# Fitting an antibody Fv to a DUF2185 protein

A glutamate sits just past two consecutive glycines, where a loop meets a strand in the target, a DUF2185 domain-containing protein from Bacillaceae. The binder facing it is an antibody Fv. All structures and effects on binding described here are computed predictions, not laboratory measurements.

Target sequence: MGNANWKQNQQGGYLSYHINVTYLGNEEPKYHVLKNPDGDGWVIGVFNSLIGGEYVPLEETGEELMIFPTVEEAKNYIDVK

Starting design: VH: QVQLQESGPGLVKPSETLSLTCTVSGFSVSEASLHWVRQAPGKGLEWLGVIYTNGDTHYNTPFTSRLTISVDTSKNQFSLKLSSVTAADTAVYYCARFSFFALDHWGQGTLVTVSS VL: EIVLTQSPDFQSVTPKEKVTITCRASQSVRKNLHWYQQKPDQSPKLLIKHGYILKSGIPSRFSGSGSGTDFTLTINSLEAEDAATYYCQQLYTAQSTFGQGTKLEIK

Co-folded model of the target and the binder:
Amino acid sequence: MGNANWKQNQQGGYLSYHINVTYLGNEEPKYHVLKNPDGDGWVIGVFNSLIGGEYVPLEETGEELMIFPTVEEAKNYIDVK
Amino acid sequence: QVQLQESGPGLVKPSETLSLTCTVSGFSVSEASLHWVRQAPGKGLEWLGVIYTNGDTHYNTPFTSRLTISVDTSKNQFSLKLSSVTAADTAVYYCARFSFFALDHWGQGTLVTVSS
Amino acid sequence: EIVLTQSPDFQSVTPKEKVTITCRASQSVRKNLHWYQQKPDQSPKLLIKHGYILKSGIPSRFSGSGSGTDFTLTINSLEAEDAATYYCQQLYTAQSTFGQGTKLEIK
Repeated sequence: MGNANWKQNQQGGYLSYHINVTYLGNEEPKYHVLKNPDGDGWVIGVFNSLIGGEYVPLEETGEELMIFPTVEEAKNYIDVK
Repeated sequence: QVQLQESGPGLVKPSETLSLTCTVSGFSVSEASLHWVRQAPGKGLEWLGVIYTNGDTHYNTPFTSRLTISVDTSKNQFSLKLSSVTAADTAVYYCARFSFFALDHWGQGTLVTVSS
Repeated sequence: EIVLTQSPDFQSVTPKEKVTITCRASQSVRKNLHWYQQKPDQSPKLLIKHGYILKSGIPSRFSGSGSGTDFTLTINSLEAEDAATYYCQQLYTAQSTFGQGTKLEIK
């Protein structure tokens, strides 16, 4: 198992199979990198265990949606944290 | 192009089971969670429950004993069953897809009337 | 259960005016608060997601703000087609809830 295992899903987004959270006894990918449906670029969703397998926008202090020009920049933001 | 369409009988007798399907196209039922929401005539939206991509469900508390939400992957359909209905269950029933952080696509809705 | 309380329940509004609708949550939902528009005999339509993100295709006169418990939907210069009922929804917890709705009518 590789540390930088981003795997594409059927929606064309990428799930972080190397960074997980535990939910209901199963490991789920913590991050979902996906194309911004409301504009250009790529956004990062984070697994929300309170709603069970749905991803919500990753927010840092400062409160704006982070938009990355490329999928690789979005992945790298997570991989270097 | 994402589309959702509810279908089922428009009239259900009291004490019987209301049964609806949500047929989807433009995405696979394995790709996104699906929510059921209803609206009694002249009233607001009431969230009923959700089925997640892993098959787990969560139901609104008043409905936990009567509501079943399920998926049929071979037909690309979701289903809702609500048992022991009364006139209070008369409503327009919607299915809606969760994607991109909210309920972004809704079916047209189907009216179900519970009446003798 | 997280209760969402909208204000006002009803408002009659003159075209071109600014309209503000509020949604208050009984406990913090962070930014997991979404706004929908519903016209008579139509399905709800997503306007604003995650407190402030305008859905693609929605006119820029619509905006959202807020975090935690207090959220606002703003229509800057109301148009006749904006007459509708508006709902907030939280998706912060598995048991999602809607506000009771705010009906806007044109004078």

Binder residues carry H: or L: for the heavy or light chain, while target residues, such as that glutamate, E54, have no prefix. Numbering runs sequentially along each chain. Each mutant is built on and compared with the working design, the best so far.

## The heavy-chain loops near Q11

Q: What do H:A32→N in CDR-H1 and H:S99→Y in CDR-H3 do together?

A: The pair is favored by the calculation and enters the working design. Neither original residue keeps steady contact with the target. Now H:N32 hydrogen-bonds to Q11, and H:Y99 lies against Q11, L34 and P37. The longer side chains plausibly bridge a gap, though their contributions cannot be separated here. H:E31 loses its backbone hydrogen bond to Q11.

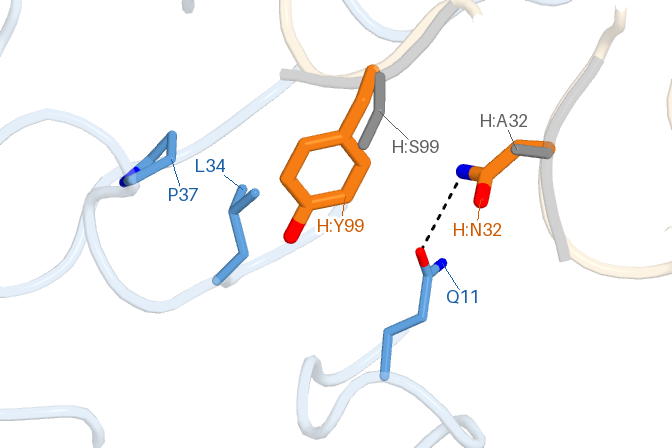
H:S99→Y and H:A32→N beside Q11, L34 and P37, with old side chains gray, new ones orange and target residues blue. These views use one predicted model apiece and draw its polar contacts as dashes; the text follows the consensus of the predictions, so the two can differ.

## Around V56, I51 and D38

Q: How does L:N32→F in CDR-L1 fare?

A: The calculation is indifferent, and the working design stays. Asparagine only grazes V56, whereas phenylalanine rests against it. A ring suits a nonpolar valine, but the contact brings no evident gain in this background.

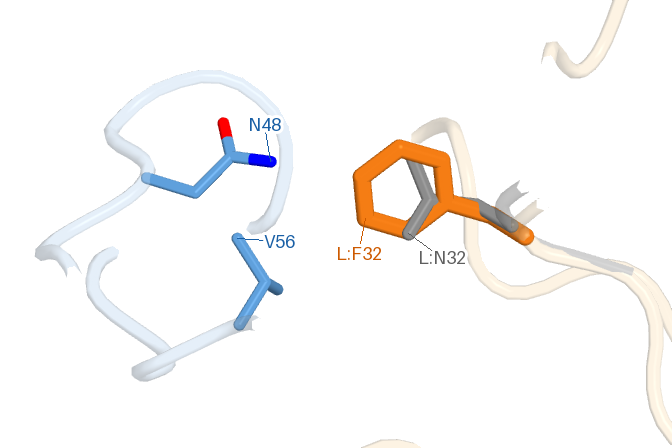
L:N32→F near N48 and V56.

Q: What follows from H:Y52→F in CDR-H2 with L:T93→S in CDR-L3?

A: The result is about level, so neither is kept. Phenylalanine preserves the ring's contacts with I51, G52 and E54 but lacks the hydroxyl that bonds to the I51 backbone, suggesting that this bond is dispensable. Either residue at L:93 merely brushes target L50 and I51.

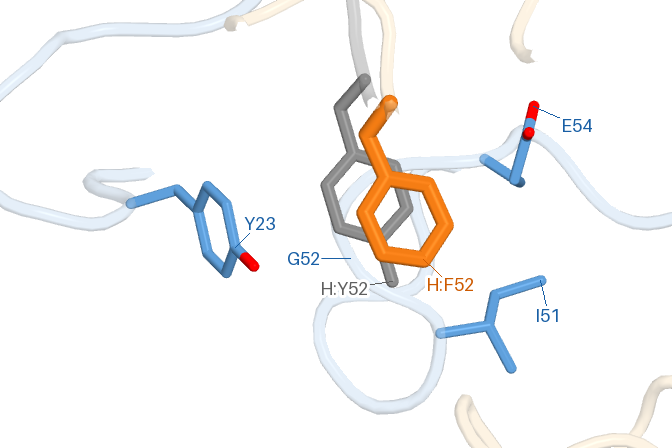
H:Y52→F among Y23, I51, G52 and E54.

Q: Does L:S56→N in CDR-L2 make a difference?

A: It is neither favored nor disfavored, and serine stays. The hydrogen bond to D38 comes from the binder's backbone and survives the swap. Asparagine also leans against D38, to no apparent benefit.

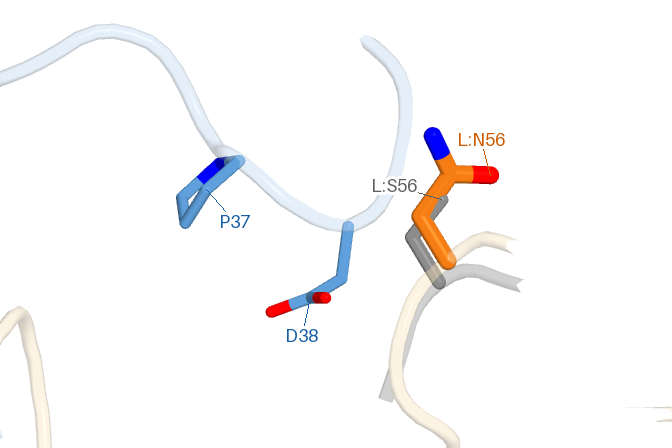
L:S56→N beside P37 and D38.

## CDR-H3 and its neighbours

Q: What happens with H:Y99→V and the CDR-H3 neighbour L:H50→K, in CDR-L2?

A: This mutant is strongly disfavored by the calculation and is dropped. It has no reliably predicted placement on the target, so its contacts are unknown. It gives up the tyrosine against Q11, L34 and P37, and the histidine that touches P57 and hydrogen-bonds to E59. Short valine and flexible lysine may be poor substitutes for those rings, but either could be responsible.

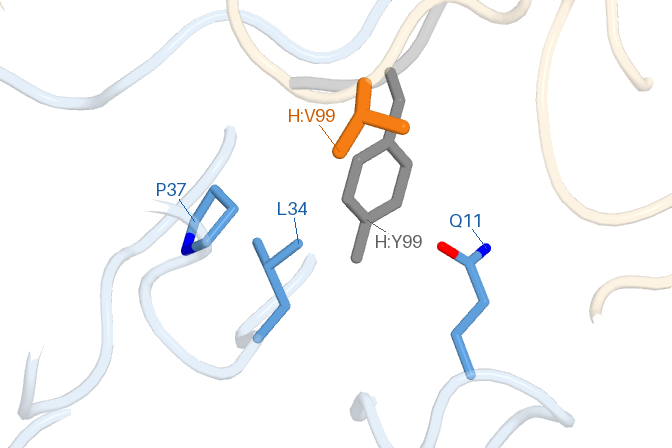
H:Y99→V with Q11, L34 and P37.

Q: How is L:Y92→N in CDR-L3 received?

A: The calculation has no real preference, and tyrosine remains. Both residues only skim target L50 and I51, so there is probably little to lose or gain.

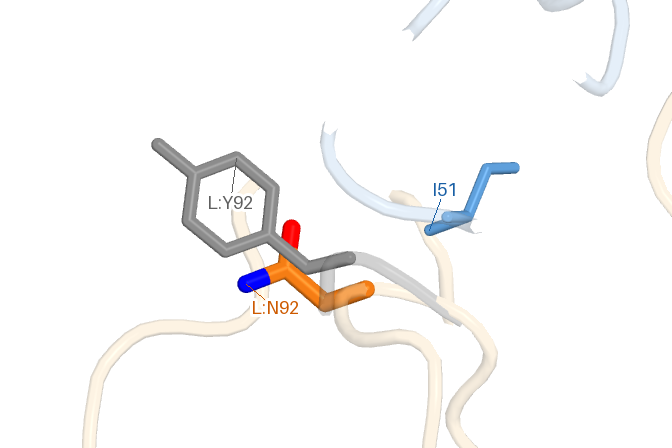
L:Y92→N near I51.

Q: What about H:V50→L in CDR-H2 with L:K49→M in the framework?

A: The calculation heavily disfavors the pair, and the working design stands. H:V50 hardly reaches E54, while L:K49 forms a salt bridge with D38 that uncharged methionine cannot make. Lost charge pairing is one possible cause and crowding by leucine another, but the modelled complex is too uncertain to decide.

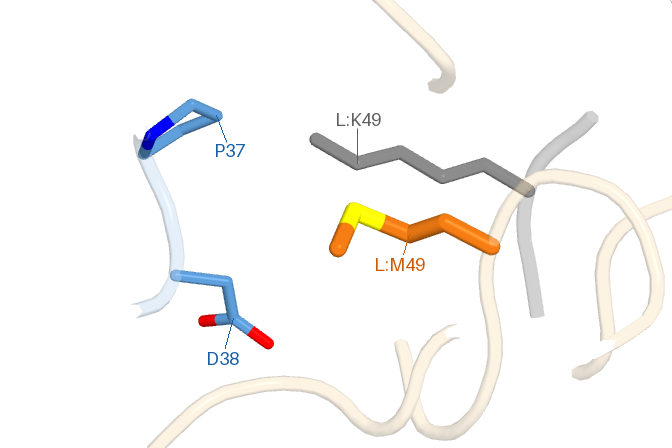
L:K49→M beside P37 and D38.

Q: What is the effect of H:F98→T in CDR-H3?

A: It is roughly neutral and is not adopted. Threonine sits against E54 as phenylalanine does, so this contact does not appear to require a ring.

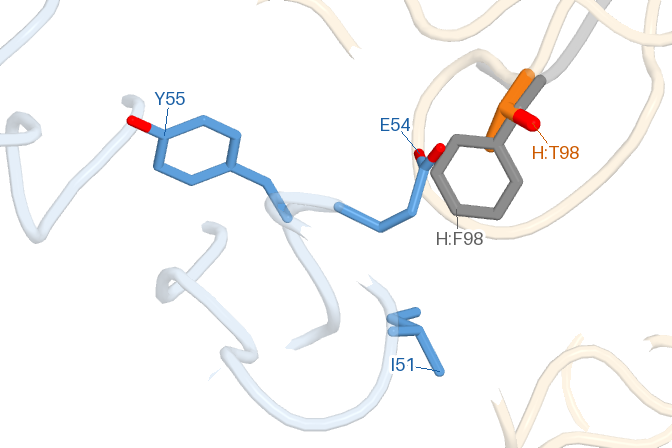
H:F98→T near I51, E54 and Y55.

Q: And H:F100→V, further along the same loop?

A: It is strongly favored by the calculation and joins the working design. Valine keeps the nonpolar contacts with L34 and P37 but lets go of V43. Neighbouring H:F101 now settles against V43 and G45, and H:D56 gains a hydrogen bond to Y23, although H:Y99 leaves L34. The smaller side chain probably gives the adjacent ring room to seat against the target's strand.

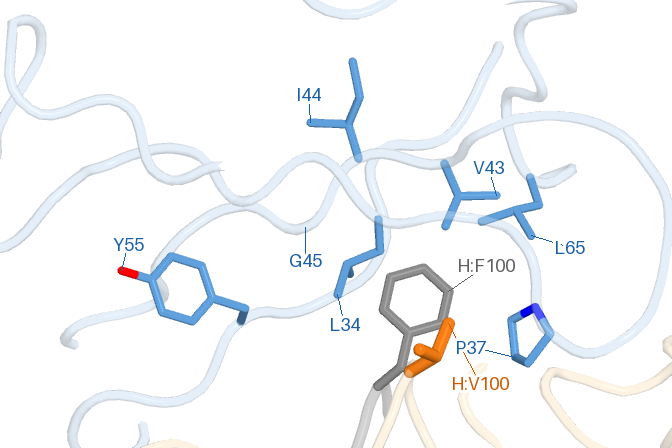
H:F100→V amid target residues including L34, P37, V43 and G45.

Q: Where do H:Y52→S and H:F98→Y lead?

A: They come out about even with the working design, which is retained. Serine gives up the ring's contacts along I51 to E54 and hydrogen-bonds to the G52 backbone instead. H:Y98 stays against E54 and adds a hydrogen bond to the Y55 backbone. A loss may be cancelling a gain, or both effects may be small.

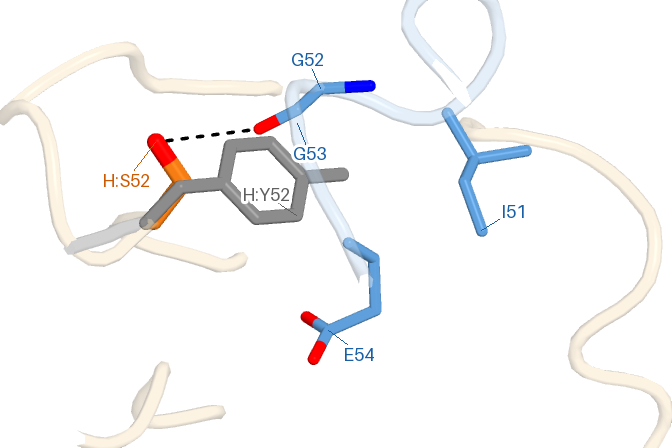
H:Y52→S beside I51, G52, G53 and E54.

Q: How does H:V100→F fare alongside L:K55→H in CDR-L2?

A: The combination is sharply disfavored and is discarded. H:F100 reclaims V43, H:F101 loses V43 and G45, and the bond from H:D56 to Y23 disappears. Histidine also forfeits the salt bridge from L:K55 to D38. Given the earlier single mutation at H:100, phenylalanine could explain the drop alone, leaving the salt bridge's worth uncertain.

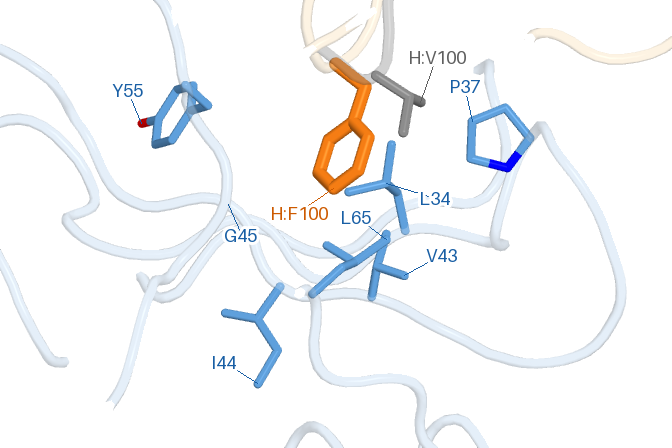
H:V100→F with nearby target residues including L34, P37, V43 and G45.

## From Q11 across to the acidic loop

Q: What comes of H:Y99→G together with L:R30→Y in CDR-L1?

A: The calculation disfavors them by a wide margin, and neither is carried forward. Glycine has no side chain to replace the ring against Q11 and P37, and may loosen the loop. L:Y30 loses arginine's salt bridges to E59 and E63 and finds no lasting contact. Either loss could account for the result.

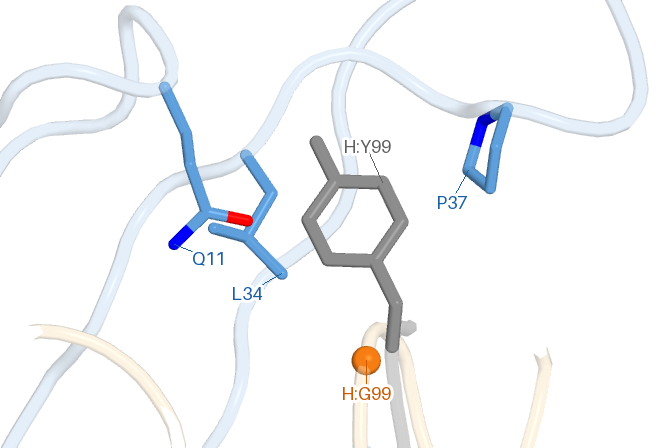
H:Y99→G facing Q11, L34 and P37.

Q: How do H:S28→Y in CDR-H1 and L:Y52→R in CDR-L2 compare with the working design?

A: They are disfavored by the calculation and set aside. H:Y28 lies against Q10 and Q11, where serine scarcely reaches Q10. L:R52 trades a hydrogen bond to the backbone of target L65 for a salt bridge with E64. Meanwhile H:Y99 loses Q11 and L:R30 loses E63, so the new contacts may not repay those they displace.

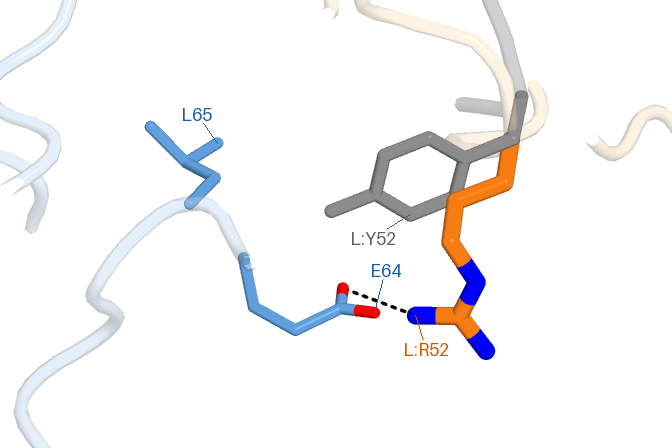
L:Y52→R next to E64 and L65.

Q: What if H:V100→F is paired with L:A94→S in CDR-L3?

A: This mutant is strongly disfavored, leaving the working design unchanged. Again H:F100 takes V43 and H:F101 loses it, which supports the idea that the rings compete. The more polar L:S94 also loosens alanine's contact with I51, at a cost that cannot be separated out.

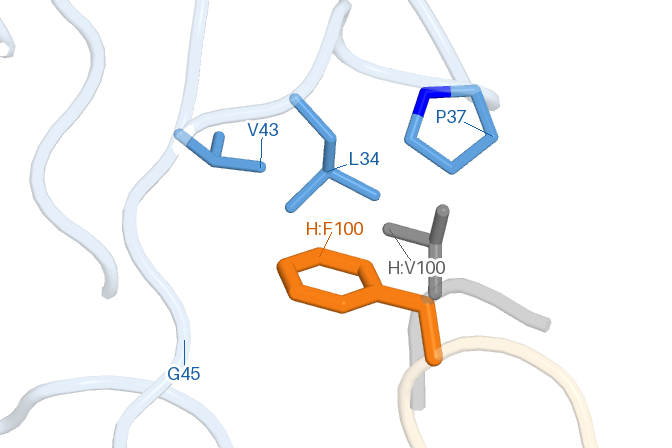
H:V100→F against L34, P37, V43 and G45.

Q: What does H:N32→T do on its own?

A: It is strongly disfavored by the calculation, so asparagine stays. Threonine loses the hydrogen bond to Q11 and only just reaches that residue, probably because its branched side chain is shorter than the amide. New bonds from H:E31 to Q11, and from L:K31 and L:Y52 to E64, do not compensate.

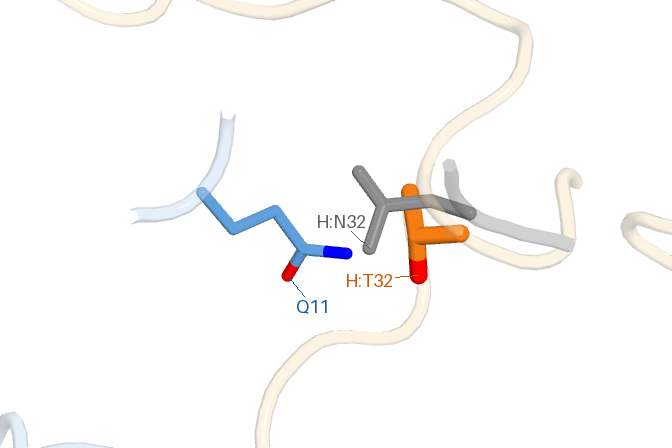
H:N32→T beside Q11.

## The strand from Y55 to P57

Q: What results from combining H:F98→Y with L:N32→F?

A: The calculation favors the pair, and both enter the working design. H:Y98 keeps the E54 contact, and its added hydroxyl suits a new hydrogen bond to the Y55 backbone. L:F32 covers nonpolar V56 and P57, where asparagine has no steady contact, although L:R30 loses E63. Each mutation appears earlier in a neutral mutant with a different background, so the gain may belong to either or to both.

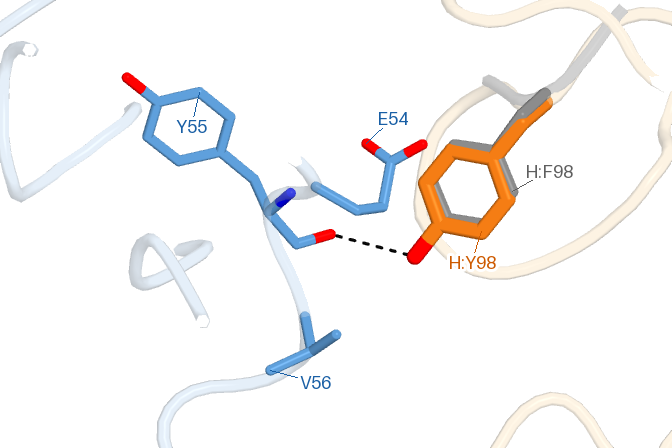
H:F98→Y alongside E54, Y55 and V56.

## The whole interface

The best design overall carries H:A32→N, H:F98→Y, H:S99→Y, H:F100→V and L:N32→F, and the calculation strongly favors it over the start.

Final design: VH: QVQLQESGPGLVKPSETLSLTCTVSGFSVSENSLHWVRQAPGKGLEWLGVIYTNGDTHYNTPFTSRLTISVDTSKNQFSLKLSSVTAADTAVYYCARYYVFALDHWGQGTLVTVSS VL: EIVLTQSPDFQSVTPKEKVTITCRASQSVRKFLHWYQQKPDQSPKLLIKHGYILKSGIPSRFSGSGSGTDFTLTINSLEAEDAATYYCQQLYTAQSTFGQGTKLEIK

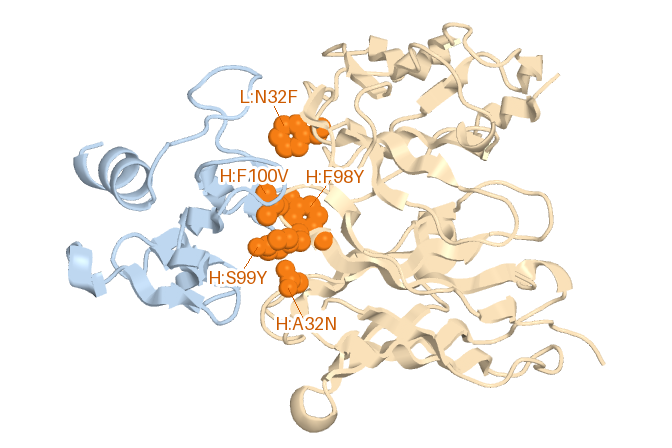
The final complex, with the target pale blue, the binder pale orange and side chains that differ from the start as orange spheres.

The predictions favor a CDR-H3 sized to the target's nonpolar surface: a compact valine at H:100 against L34 and P37, beside an H:F101 ring that reaches V43, G45, V56, P57 and L65. At Q11 they favor the hydrogen-bonding amide of H:N32. Single mutations support the choices at H:100 and H:32. Support for tyrosine at H:99 over Q11 and P37, tyrosine at H:98 by the Y55 backbone, and phenylalanine at L:32 over V56 and P57 comes from paired mutations.

Around this core, the favored designs meet acidic residues with positive charge, placing L:K49 and L:K55 at D38 and L:R30 at E59. They also keep the rings of L:H50 and L:Y52. Mutants replacing any of these are disfavored, though each carries a second mutation. H:52, L:56, L:92 and L:93 appear tolerant of the substitutions tried.

The predictions argue against phenylalanine at H:100, threonine at H:32 and, less certainly, small residues at H:99 or the loss of those charges. They favor added contacts only selectively, so each new side chain is best judged together with what its neighbours gain or lose.